User: The target is a bacterial SCP orthologue domain-containing protein from Actinomycetes, possibly just one domain of it: MPPRRRIPPEEGRAAVRDWEEHGESLDRSTLATAVRYALEELATRHPGRSVEVRVPPFGAAQAIEGPRHTRGTPPNVVETDAQTWLALVTGRVAWTDAQASGQVRDSGIRADLGGCLPLR

The starting binder is a nanobody: QVQLVESGGALVQPGGSLRLSCAASGFTSSYYVDSWYRQAPGKEREWVAAISSGFGRTSYEDSVKGRFTISRDDARNTVYLQMNSLKPEDTAVYYCARTDFENFDYETYWGQGTQVTVSS

A model of the two together, with the target as the first chain:
Amino acid sequence: MPPRRRIPPEEGRAAVRDWEEHGESLDRSTLATAVRYALEELATRHPGRSVEVRVPPFGAAQAIEGPRHTRGTPPNVVETDAQTWLALVTGRVAWTDAQASGQVRDSGIRADLGGCLPLR
Amino acid sequence: QVQLVESGGALVQPGGSLRLSCAASGFTSSYYVDSWYRQAPGKEREWVAAISSGFGRTSYEDSVKGRFTISRDDARNTVYLQMNSLKPEDTAVYYCARTDFENFDYETYWGQGTQVTVSS
């Protein structure tokens, strides 16, 4: 089942391009759009509920097919900030480098986005 | 029934300090972001600071960085904004907000606001 989309792809791609040009100076509304669009892209390209990706304060998504528990165990979680998230999805930062530098926090043995990024 | 209640607004002198509180009740989500916003007379409401549930990742609007600190007491389900080195430009009604990511709909709930006035 494809996940819900709320951001028109043309608007989302434009917001990501704006981030690529402006970085940390990007206005908050456009930054939120870029973050949320990239989360929707991840969930669309890699549907599933095995990993929860969190990018506070703007959004979160579940993604990636894989084993899930039948009980209410904690999900596999990846949390990062907006700048790191967009750098990961655009390929400016490699997943393993972001993990090593502490820009990404993860919990759970399957909290790994290395095979899914970048989203080009 | 969900509720956010701000308190702690007061009249303070420039350079003074103040701590705002926001008590949350009735919420059931496990992942959310708490924020402070402010609205000066005749201006649009603007974001000030945010803190995520879970890892407690914080973020701040540039003009308050180094002066304001957002924090959370999970046992009391309360969010704080410690405001130091207050300036007349910080005069505003301060609003607490919670954005709920449990359903990935990003619904935001608002308190009624607390007045902060910085003047001689």

Where does it sit?

Advisor: Its CDR1 and CDR2 loops gather around target P56 and P57, with CDR2 extending to E79 and R105. CDR3 follows the target strand from F58 to Q62. Numbering is sequential along each chain, not an antibody scheme. All structures and binding outcomes here come from modelled, scored complexes rather than measurements.

User: With that design as the baseline, what does Y31→H do in CDR1?

Advisor: Binder Y31 rests against target R54 and A60. Histidine is predicted to weaken binding greatly. The candidate has no reliable placement, so I can only infer that the smaller ring covers this patch poorly.

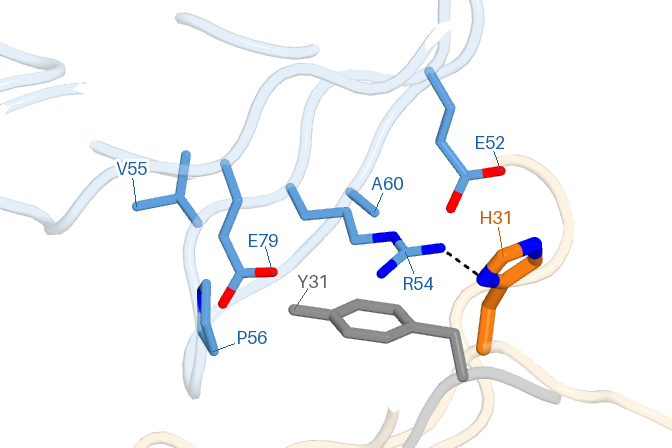
Y31→H near target R54, A60 and E79, with the old side chain gray, the new one orange and target residues blue. Throughout, dashed lines are the polar contacts of just the one model drawn; the text counts only contacts that most of the models share.

User: And S52→G, in CDR2?

Advisor: Binder S52 touches target P56. Glycine scores below the baseline, and the binding geometry is uncertain. Losing the side chain may remove a useful contact or loosen the loop.

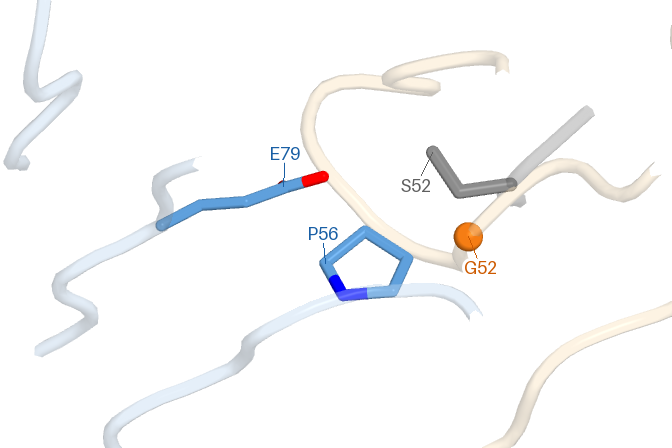
S52→G beside target P56 and E79.

User: What about F55→G in the same loop?

Advisor: Binder F55 lies against target E79 and R105. This candidate is far inferior by the score and cannot be placed with confidence. The ring probably covers the hydrocarbon stems of those charged residues, which glycine cannot do.

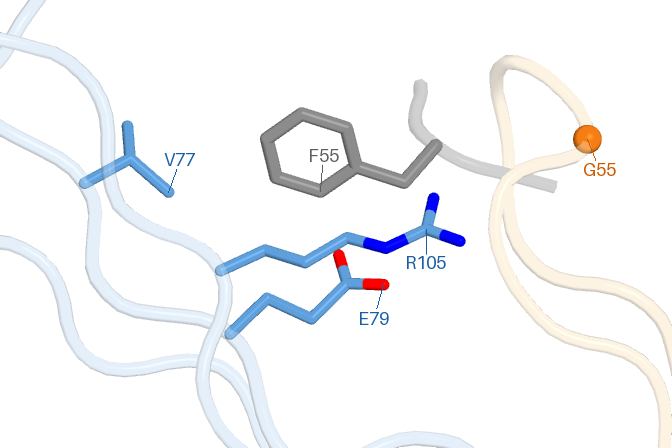
F55→G overlaid on the baseline pose, near target V77, E79 and R105.

User: How does Y106→S fare in CDR3?

Advisor: Binder Y106 contacts target R36 and G59 and hydrogen-bonds to the backbone of A60. Serine scores far lower, with no dependable pose. It keeps a hydroxyl but presumably lacks the reach to use it.

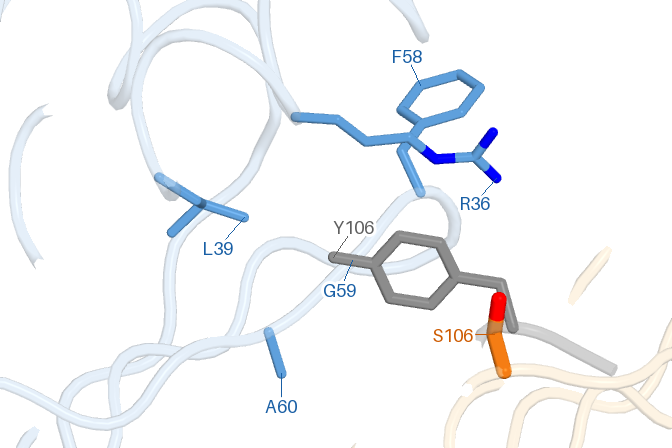
Y106→S overlaid on the baseline pose, near target R36, G59 and A60.

User: And Y106→A?

Advisor: This removes both the ring and the hydroxyl from that same patch. It is predicted to weaken binding, though less severely than serine. The modelled complex is too uncertain to explain the difference.

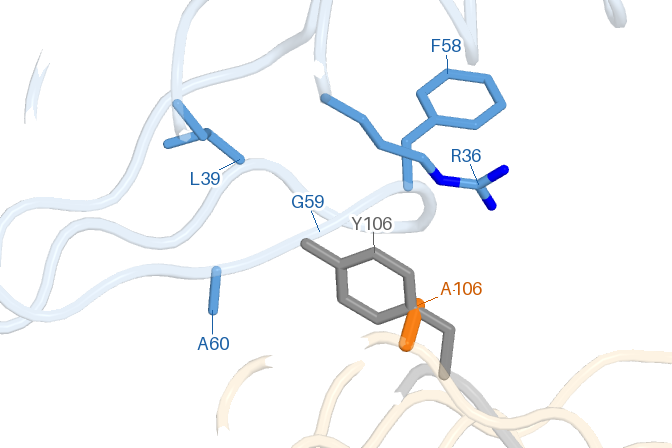
Y106→A near target R36, G59 and A60.

User: What if the ring stays, with Y106→F?

Advisor: Only the hydroxyl goes, the likely partner of the target A60 backbone. The candidate scores far below the baseline and again lacks a trustworthy placement. Together, these substitutions suggest that neither ring nor hydroxyl suffices alone.

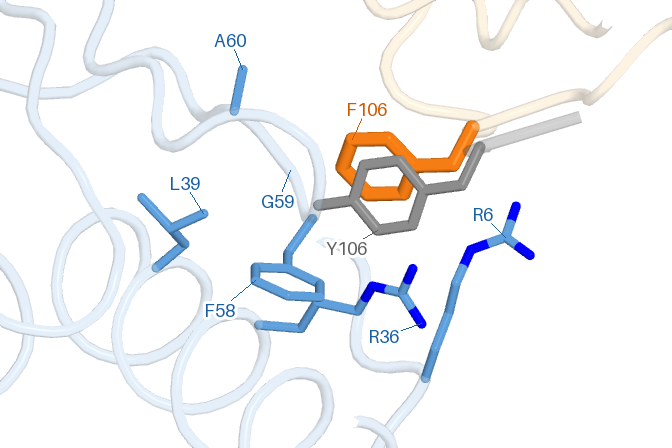
Y106→F near target R6, R36 and A60.

User: What does A50→N do in CDR2?

Advisor: Binder A50 touches target P57. Asparagine is predicted to strengthen binding greatly, and this candidate becomes the baseline. N50 still touches that proline, while binder R57 leaves target P56. The larger side chain may fill the space better, but the contacts do not explain so large a gain.

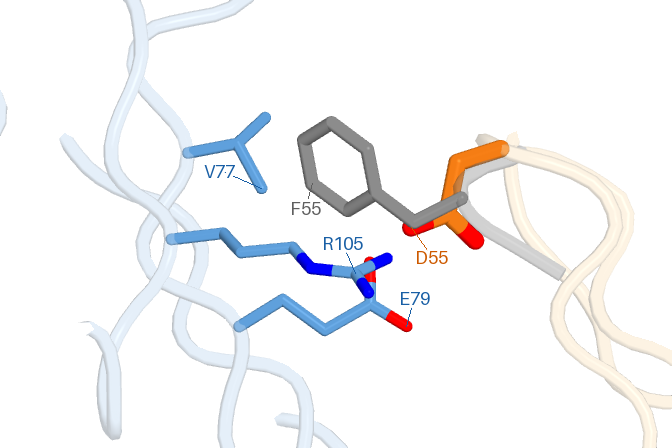
F55→D near target V77, E79 and R105.

User: How does F55→D, the candidate that comes just before A50→N, compare with the starting design?

Advisor: It replaces the ring lying on target E79 and R105. The candidate scores below the starting design, with no reliable pose, and is not kept. Aspartate could pair with the arginine, but it probably loses nonpolar contact and may repel the glutamate. The baseline therefore carries A50→N alone.

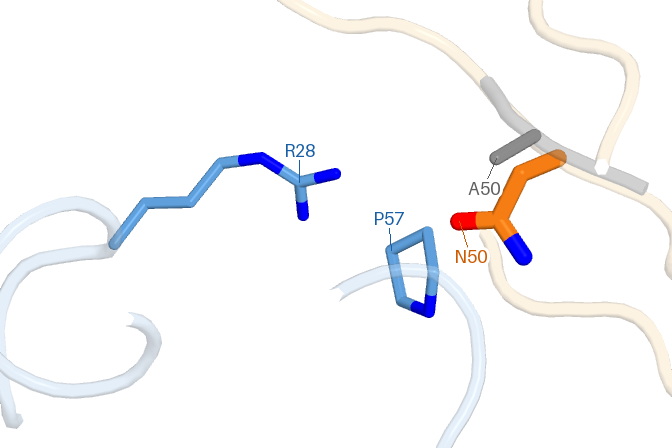
A50→N near target R28 and P57.

User: On that baseline, what about F55→L?

Advisor: Binder F55 now contacts target E79, R105 and D106. Leucine scores about level, so phenylalanine stays. L55 keeps contact with target E79 and R105. Elsewhere, binder F104 gains target P3 and E40, while binder S52 and R57 lose hydrogen bonds to target E79. A sizeable hydrophobic side chain seems sufficient here, aromatic or not.

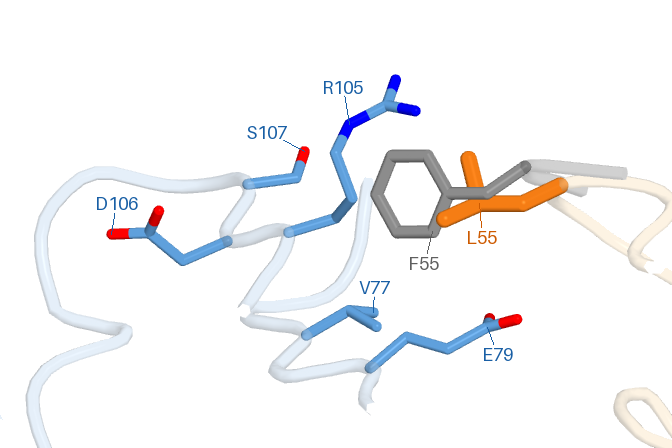
F55→L near target E79, R105 and D106.

User: And V33→F, in CDR1?

Advisor: Binder V33 sits against target P56 and P57. Phenylalanine is predicted to weaken binding sharply, and no convincing arrangement emerges. The ring is probably too bulky beside these rigid prolines.

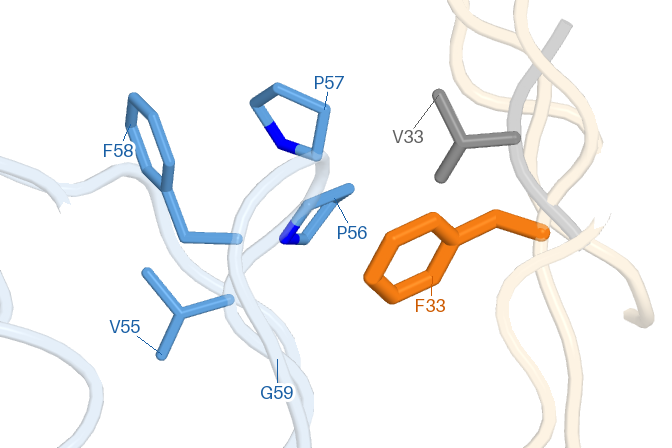
V33→F beside target P56, P57 and F58.

User: What happens with R57→I in CDR2?

Advisor: Binder R57 touches target T80, forms a salt bridge with D81 and hydrogen-bonds to the target backbone at E79 and Q103. Isoleucine is superior by the score and joins N50 in the baseline. It nestles against target P56, E79 and T80. Target E79 also gains contact with binder Y31 and a hydrogen bond from the binder F55 backbone. Compact nonpolar packing may be worth more here than the polar links of a flexible arginine.

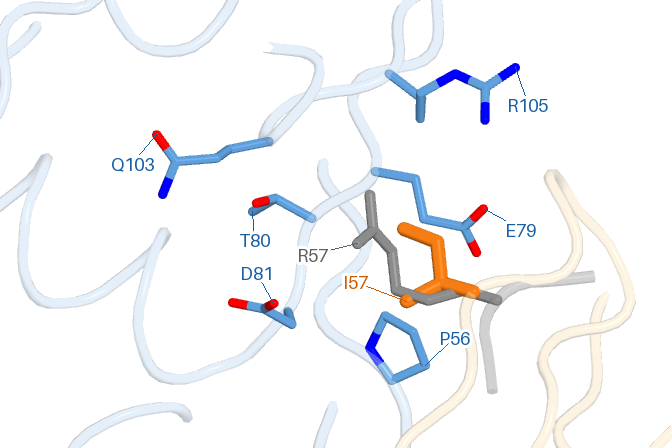
R57→I near target P56, E79, T80 and D81.

User: How about V33→A?

Advisor: The binder's valine still spans target P56 and P57. Alanine scores below the baseline. It reaches only P57, and binder Y31 and F55 lose their hydrogen bonds to target E79. With phenylalanine also disfavored, the position appears to need an intermediate size.

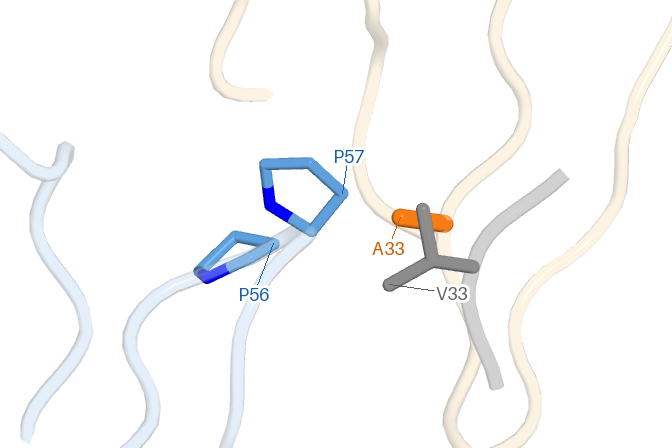
V33→A beside target P56 and P57.

User: What does S52→G do on this baseline?

Advisor: Here binder S52 both touches target P56 and hydrogen-bonds to E79. Glycine is again inferior by the score. It makes no consistent target contact, and binder Y31 also loses its hold on target E79. Serine may help organize the polar interactions around that glutamate.

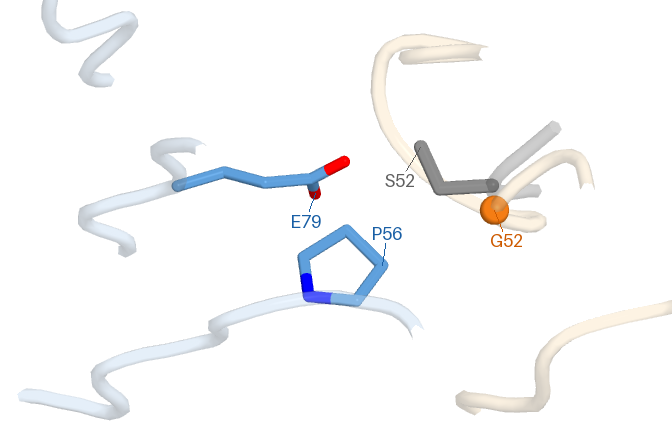
S52→G with target P56 and E79.

User: And Y31→N?

Advisor: Binder Y31 now leans on target R54 and E79, hydrogen-bonding to the latter. Asparagine scores far below the baseline, leaving the pose in doubt. Like histidine, it can form hydrogen bonds but probably lacks tyrosine's reach and broad surface.

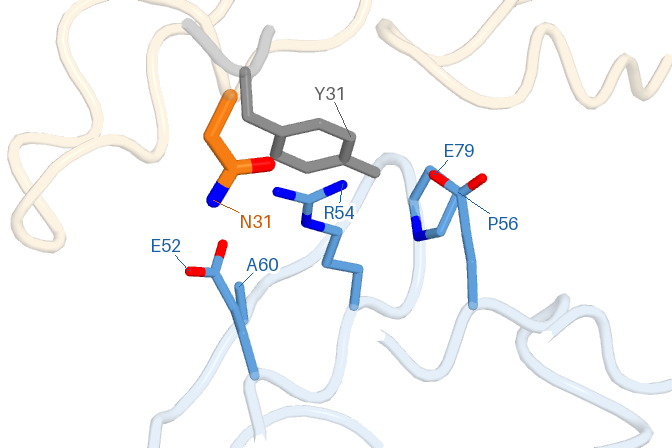
Y31→N overlaid on the baseline pose, near target R54, A60 and E79.

User: What about D100→E in CDR3?

Advisor: Binder D100 has no persistent contact with the target. The substitution is predicted to strengthen binding and is carried forward. E100 has none either, but binder N103 now touches target Q62 and hydrogen-bonds to its backbone, and binder Y31 regains target A60. Some contacts disappear, including the bond from the binder F55 backbone to target E79. The benefit may be indirect, through a shift in loop shape.

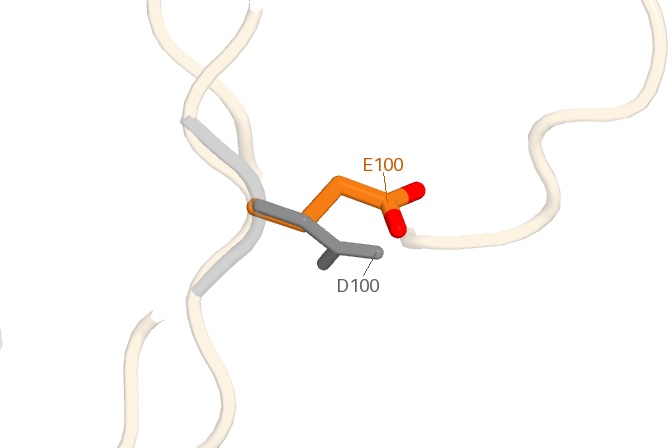
D100→E, with no target residue close enough to draw.

User: And F55→R?

Advisor: Binder F55 covers target E79, R105 and D106. Arginine is far inferior by the score. It keeps only target R105, bringing positive charges together, and binder Y31 loses its hydrogen bond to target E79. Repulsion and lost hydrophobic cover are the likely causes.

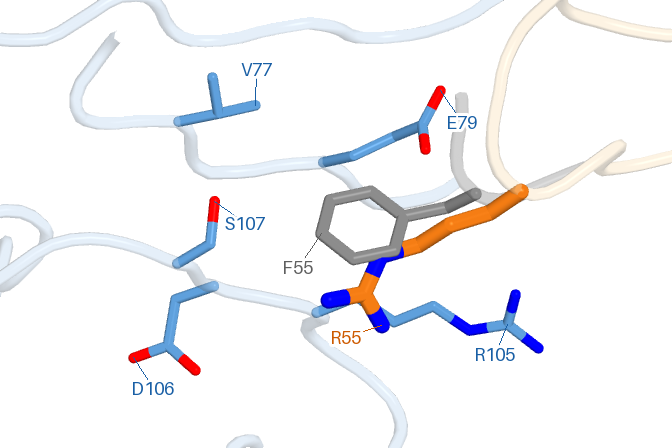
F55→R near target E79, R105 and D106.

User: Which design comes out best overall?

Advisor: The one carrying A50→N/R57→I/D100→E, which scores far above the start and has a confidently predicted interface: QVQLVESGGALVQPGGSLRLSCAASGFTSSYYVDSWYRQAPGKEREWVANISSGFGITSYEDSVKGRFTISRDDARNTVYLQMNSLKPEDTAVYYCARTEFENFDYETYWGQGTQVTVSS

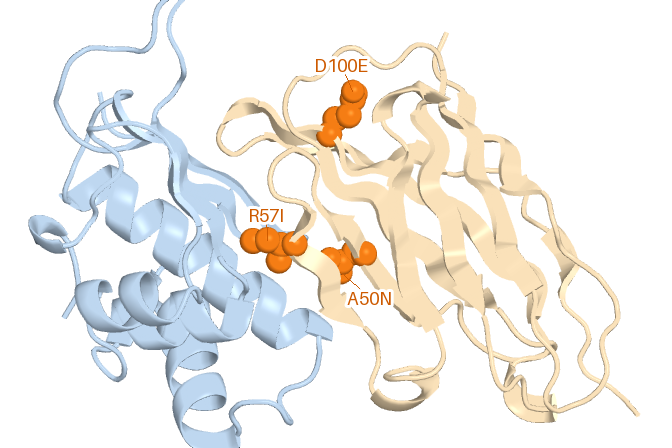
The whole final complex, with the target pale blue, the binder pale orange and the side chains of A50→N/R57→I/D100→E as orange spheres.

User: What does this target want from a binder?

Advisor: The predictions favor a close fit around target P56 and P57, supplied by a mid-sized V33, an asparagine at 50 and a nonpolar I57 on the binder. They favor hydrogen bonds to target E79 from binder Y31 and S52, with phenylalanine or leucine at 55 covering target E79 and R105.

In CDR3 they favor glutamate at 100 and tyrosine at 106, which ends up hydrogen-bonded to target R36. Binder F101 lies along target F58 to A60, binder F104 meets the target helix around L39, and binder D105 pairs with target R6, though no substitution tests these.

The changes to avoid, by these predictions, are glycine at binder 52 or 55, either charge at 55, a much larger or smaller residue at 33, and smaller replacements for the tyrosines at 31 and 106.